Client: The target is a sigma-70 family RNA polymerase sigma factor from Weissella, possibly just one domain of it.

Target sequence: MADKYDRLLSDYYTGLLNKKLQMFEELEISQILRLSRPDEYRDLKRTIDILDNVIAALRPIHKDILRARYGDKLPYAALSVRFNKSETALHNWKNKAKQRMREAGV

Starting minibinder: MSNAEVVRIIIKSFYKRGIEMFKNTGEAKWLVEVMGDALKRPSEEAKELLRRMIEILDNPNLSPEERQERVFKLLRELLEVVEKEEAQ

Structure prediction before any mutation:
Amino acid sequence: MADKYDRLLSDYYTGLLNKKLQMFEELEISQILRLSRPDEYRDLKRTIDILDNVIAALRPIHKDILRARYGDKLPYAALSVRFNKSETALHNWKNKAKQRMREAGV
Amino acid sequence: MSNAEVVRIIIKSFYKRGIEMFKNTGEAKWLVEVMGDALKRPSEEAKELLRRMIEILDNPNLSPEERQERVFKLLRELLEVVEKEEAQ
């Protein structure tokens, strides 16, 4: 079951968060966005900054695992083979990233 | 800003982004949600059109071209609905 952090990591690695940010800078559509979602530009920039920092602090192997899971959408069986780790170990690493996100305020 | 102006701007944004937005539909779904949040007192008819747009974008059995065609049809219908409601 996908939780908030699964969706947020997916949106981060697929580029959706940055695409949303770019629309707040575009003529006409930004007008609608500022009216209907007045806090979202600030919240989006804050969220991206937090995610950049959390991910930058991870070991290289953990960065690779997250990109493969959330960017490339690989199932855990494939991640287990690629990274030579049990699915349990992969879930443990994922949960550590989620905990850091939670502690950072996302 | 009138509801019709909101819908026209969203239609333009869909045109600018083209077929790519219908291949991976997260951006398109977000734009539909933004439009829905921006509409003032939308009628039940307008709300139903918004729901149908999301259903089309979430349908794994449709090609990007089918999604594009059907979403644009619904966007034009929504524009007609909001324009008619403003004229009253």

Consultant: Every structure and binding outcome we discuss is a computational prediction, not a measurement.

Client: The first round is N24D, in a binder loop. What does that do?

Consultant: N24 has no lasting contact with the target. The substitution is predicted to be helpful, so this becomes the parent sequence, the best design so far and the basis for further changes. D24 only grazes target T14, too little to explain the gain.

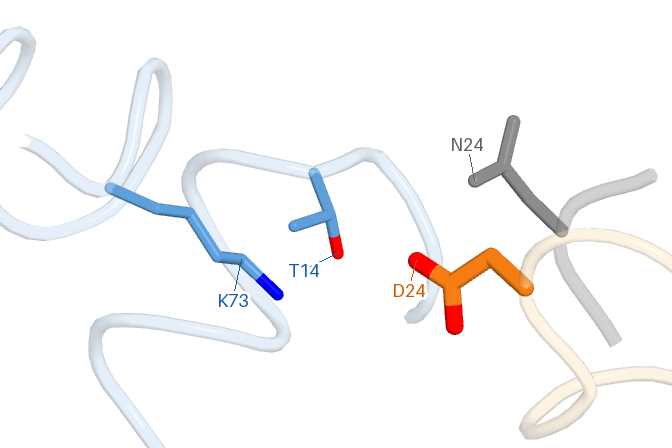
N24D near target T14 and K73, with the old side chain gray, the new one orange and target residues blue. Only one of the repeated predictions is pictured each time, with dashes for its possible hydrogen bonds; the description keeps to bonds found in a majority of the models.

Client: What about F14M/R52E, in the binder's first and fourth helices?

Consultant: Neither original residue engages the target. The pair is predicted to be harmless, but brings no gain and is not kept. The replacements also make no steady contact, which may be why even a charge reversal passes unnoticed.

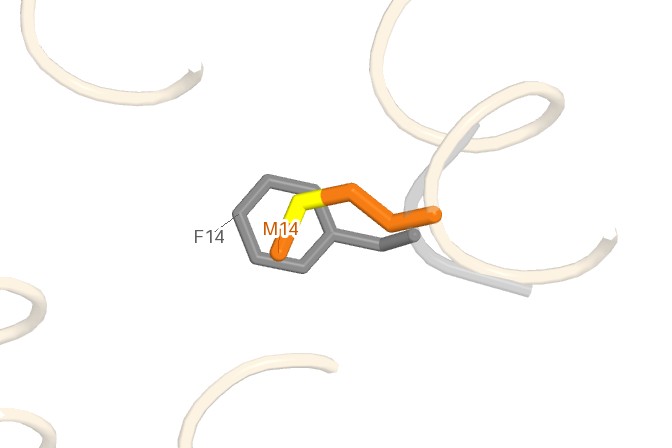
F14M, with no target residue near enough to draw.

Client: Next comes V6T/L75Q. Does either position reach the target?

Consultant: V6, in the first helix, rests against target I32, while L75, in the fifth, has no regular partner there. The variant is a better predicted binder, and both substitutions join the parent sequence. Threonine resembles valine in shape and keeps the I32 contact, and Q75 stays off the interface. Both make the binder more polar, but the contacts reveal neither the cause nor which one matters.

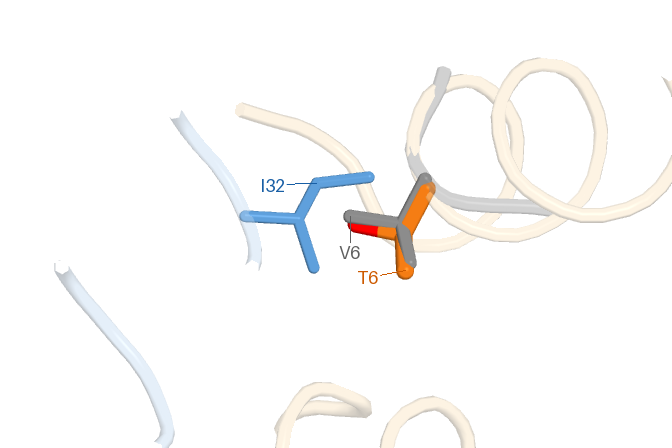
V6T beside target I32.

Client: And S13A/Y15R, both in the first helix?

Consultant: S13 brushes target M23 and I29, and Y15 has no stable contact. Together the substitutions are predicted to be helpful, and both are carried forward. A13 just reaches I29, and R15 gains no partner. Alanine favors helices and may suit that nonpolar neighborhood better than serine, though its share cannot be separated from that of Y15R.

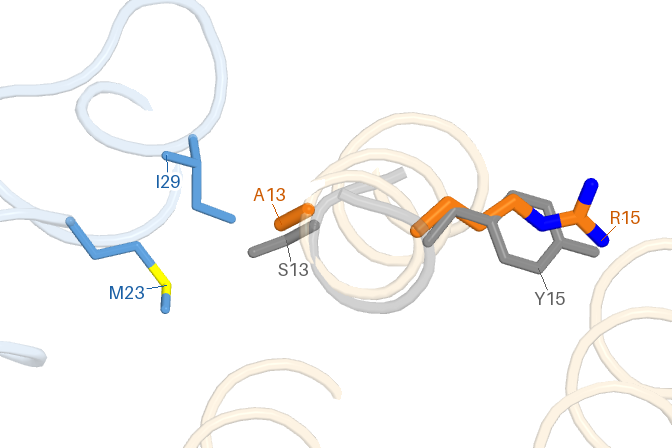
S13A/Y15R, shown with target M23 and I29.

Client: How does K16Y/E33K fare?

Consultant: In the parent sequence, K16 on the first helix forms a salt bridge with target E26, and E33 on the third skims target R37. This is a much poorer predicted binder, and it is dropped. Y16 loses hold of the target, while K33 still skims R37. Binder E27 also comes off target L16, and binder W30 stops packing against target E40. Losing a charge pair and putting lysine near an arginine could both contribute.

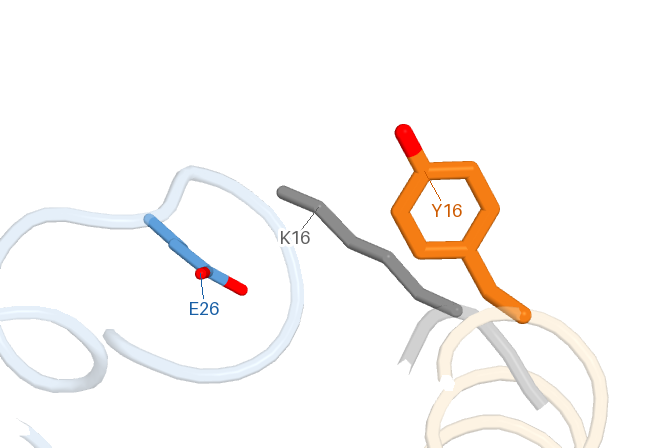
K16Y and target E26.

Client: Suppose we take I10V/E33Y.

Consultant: I10, in the first helix, leans on target I32, and E33 has its glancing contact with target R37. The combination is predicted to be very harmful. V10 only grazes target I29 and I32, and Y33 remains at the fringe of R37. The shorter valine may leave that hydrophobic patch poorly covered, but the change at 33 could share the blame.

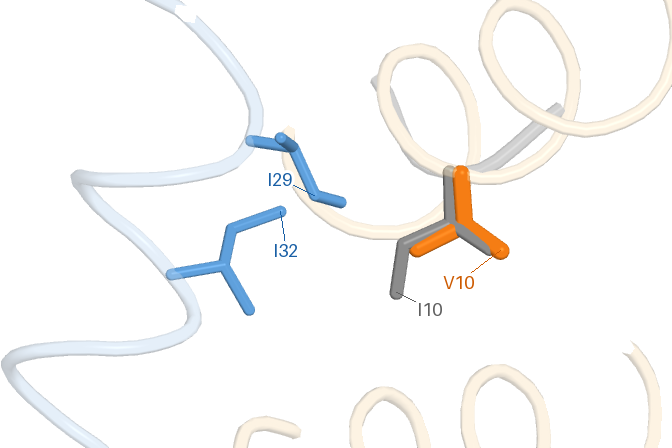
I10V next to target I29 and I32.

Client: What happens with W30L/A38L, in the third helix?

Consultant: W30 nestles among target K20, M23, F24, L33 and E40, and hydrogen-bonds to E40. A38 lightly touches target I32 and S36. The result is a far poorer predicted binder, with no reliable placement on the target and so no new contacts to describe. Leucine lacks tryptophan's broad ring and hydrogen-bond donor, which plausibly matters, although extra bulk at 38 may also interfere.

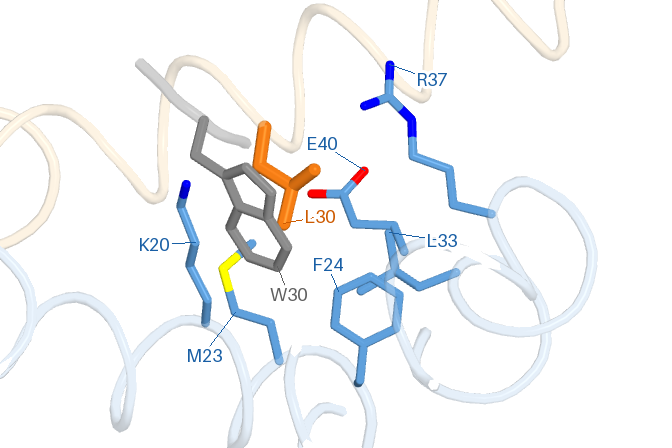
W30L among target K20, M23, F24, L33, R37 and E40.

Client: The next round is W30Y/V34M.

Consultant: W30 occupies that same site, and V34, a helical turn along, sits against target L33. This pair is predicted to be harmful. Y30 preserves the hydrogen bond to E40 and most of the packing, but misses target F24. M34 reaches target I29 and I32 as well as L33. Binder A13 settles onto I29, yet binder T6, R17 and E27 lose their packing with target I32, M23 and L16, respectively. Tyrosine may be only a partial stand-in, or the longer methionine may shift the fit.

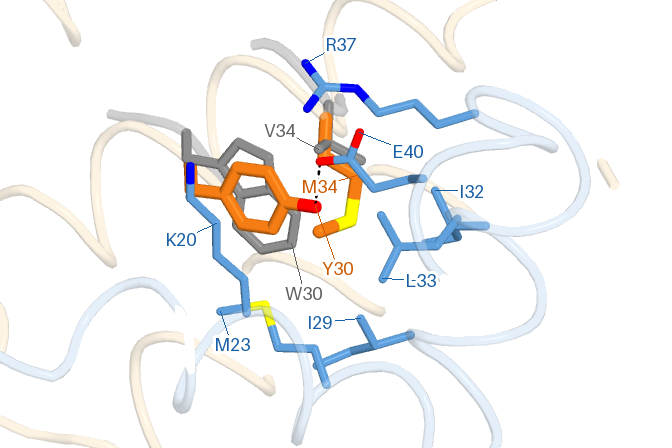
W30Y/V34M with target K20, M23, I29, I32, L33, R37 and E40.

Client: What do the predictions say about R17L/W30R?

Consultant: R17, in the first helix, lies against target M23 and forms a salt bridge with target E26, while W30 has the contacts just described. This variant is a much poorer predicted binder, and no dependable complex emerges. Leucine cannot pair with E26, and a charged, flexible arginine probably replaces tryptophan badly beside target M23, F24 and L33. Either could be responsible.

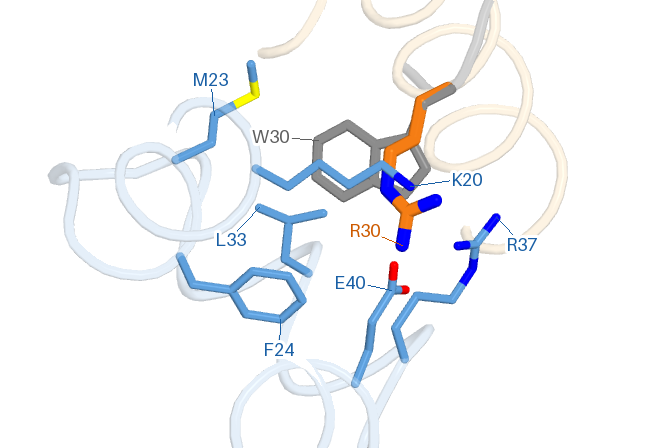
W30R, with the variant overlaid on the earlier design's pose, amid target K20, M23, F24, L33, R37 and E40.

Client: And R17H/A38L?

Consultant: R17 again starts out against target M23 and E26, with A38 at the edge of target I32 and S36. The predicted effect is very harmful. H17 contacts both of arginine's partners, but a hydrogen bond to E26 replaces the salt bridge. L38 presses on I32 and S36, while binder M1, T6 and E27 lose target Q31, I32 and L16, respectively. Histidine's mostly neutral ring, crowding by leucine, or both may be at fault.

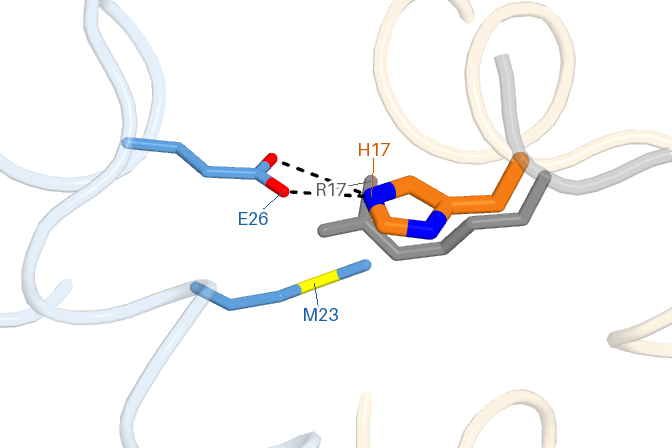
R17H facing target M23 and E26.

Client: What about R17A alone?

Consultant: This isolates the arginine that packs with target M23 and pairs with target E26. The variant is a far poorer predicted binder. A17 has no lasting contact, and new packing between binder I10 and target I29 does not compensate. The side chain at 17 evidently matters, though alanine removes its length and charge together.

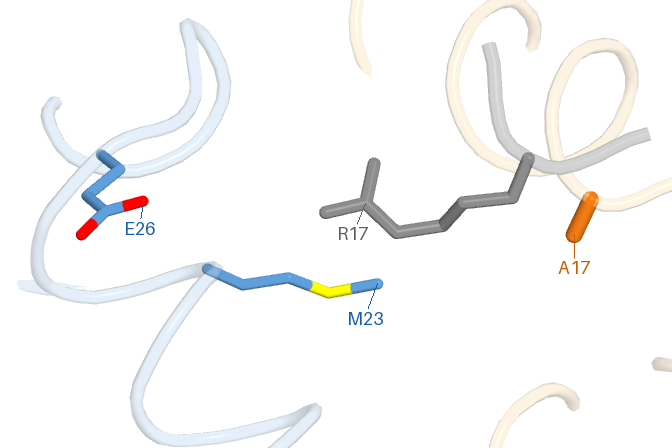
R17A with target M23 and E26.

Client: Then there is D37N, in the third helix.

Consultant: Binder D37 makes a salt bridge with target R37. The substitution is predicted to be very harmful. N37 rests against target S36 instead, and the bridge is gone. Asparagine is nearly the same size as aspartate, so the negative charge is probably what counts.

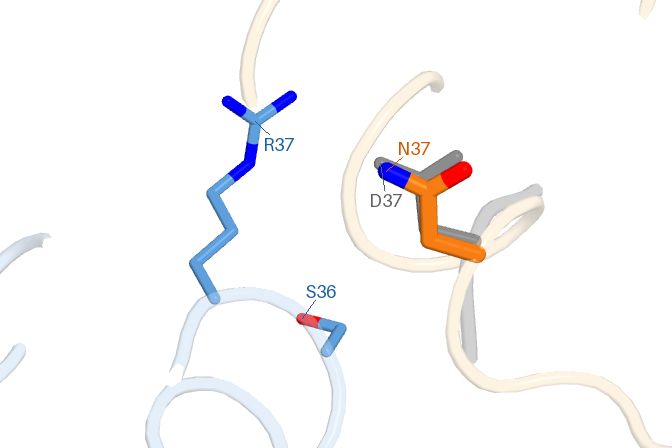
D37N near target S36 and R37.

Client: How does R17W compare with the parent sequence?

Consultant: It replaces the arginine spanning target M23 and E26 with a large aromatic ring, and gives a much poorer predicted binder. W17 packs against target K19 and M23 but has no bridge to E26, and binder E27 loses M23. Since bulk does not make up for arginine, the charge pair looks important. Every replacement tried here lacks it.

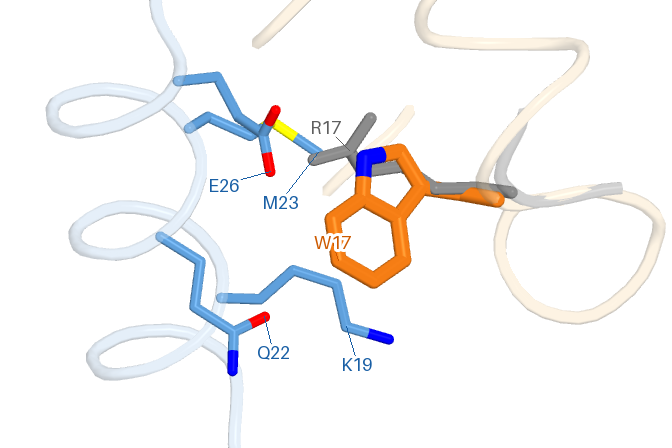
R17W alongside target K19, Q22, M23 and E26.

Client: What follows from K12N/D37V?

Consultant: Both original residues form salt bridges, K12 on the first helix with target E28, and D37 with target R37. The change is predicted to be harmful. N12 hardly reaches E28, and V37 lies against target S36. Lost charge pairing is the likely cause. However, the setback is smaller than with D37N alone, which the contacts do not explain, so the value of K12 remains uncertain.

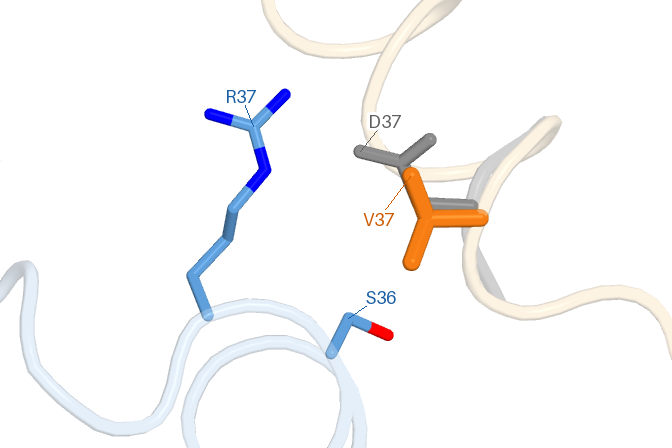
D37V beside target S36 and R37.

Client: And M21I/V34I?

Consultant: M21, in the second helix, brushes target M23, and V34 sits on target L33. This makes a poorer predicted binder. I21 has no steady contact, while I34 keeps L33 and adds target R37. Binder A13 packs with target I29, and binder E27 gains a salt bridge to target K19 but loses target L16. Binder R17 and W30 also slip off target M23 and F24. As with V34M, a larger residue at 34 may displace its neighbors, though neither round isolates that effect.

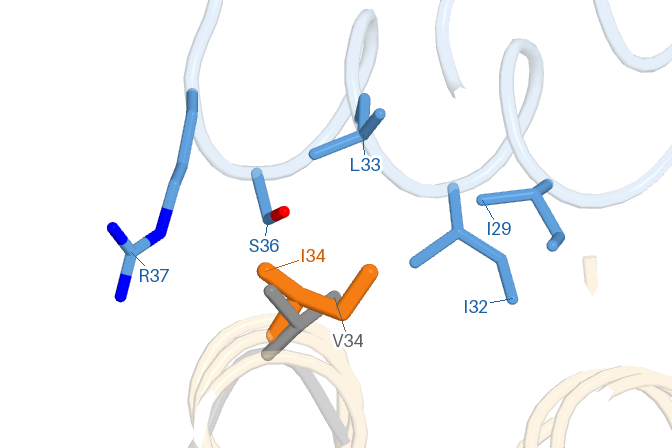
V34I surrounded by target I29, I32, L33, S36 and R37.

Client: What is the verdict on M1Y/E33F?

Consultant: M1, in the binder's opening loop, lies against target Q31 and I32, and E33 skims target R37. The pair is predicted to be harmless, and the parent sequence stays as it is. Y1 keeps methionine's partners and adds target L35, while F33 remains marginal. Binder A13 packs with target I29 as binder I10 loses I32, so gains and losses may cancel. Glutamate at 33 appears dispensable here, which casts more suspicion on I10V in its round without settling the matter.

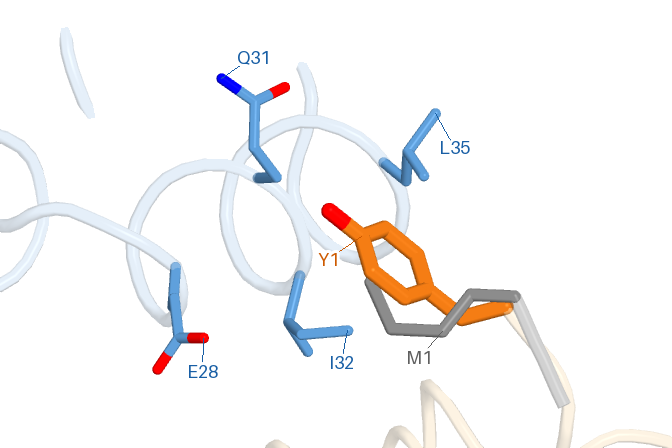
M1Y with target E28, Q31, I32 and L35.

Client: Which design is best overall?

Consultant: The one carrying V6T/S13A/Y15R/N24D/L75Q. It is a far better predicted binder than the starting design, and its interface is modelled with confidence.

Final sequence: MSNAETVRIIIKAFRKRGIEMFKDTGEAKWLVEVMGDALKRPSEEAKELLRRMIEILDNPNLSPEERQERVFKLQRELLEVVEKEEAQ

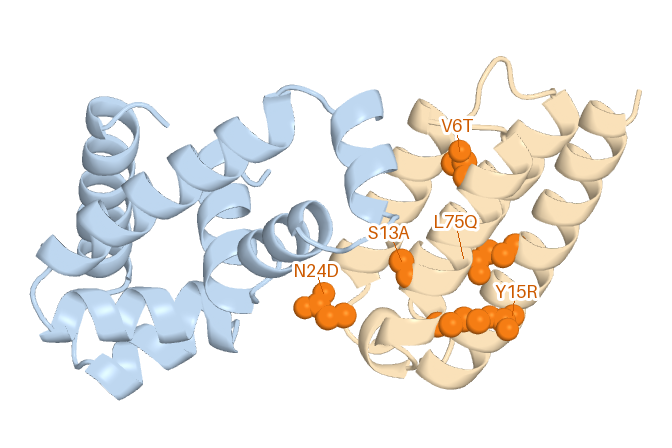
The whole final complex, with the target pale blue, the binder pale orange and side chains that differ from the start as orange spheres.

Client: So what does this target want from a binder?

Consultant: The predictions favor hydrophobic packing flanked by complementary charges, supplied mainly by the binder's first and third helices. The clearest preferences are arginine at 17, against target M23 and E26, and a negative charge at 37, opposite target R37. Tryptophan looks best at 30, where it covers target M23, F24 and L33 and hydrogen-bonds to E40, although it is only ever replaced alongside another change.

With less certainty, they favor binder K12 and K16 facing target E28 and E26, I10 against target I32, and compact residues at 34 and 38. Binder M1, T6 and I9 also cover target I32, while binder E27 and L31 rest on target M23. The predicted gains come from small or polar substitutions at the rim or off the interface, plus the shape-preserving V6T. Avoid giving up salt bridges for bulk, and do not assume that added contacts will improve predicted binding.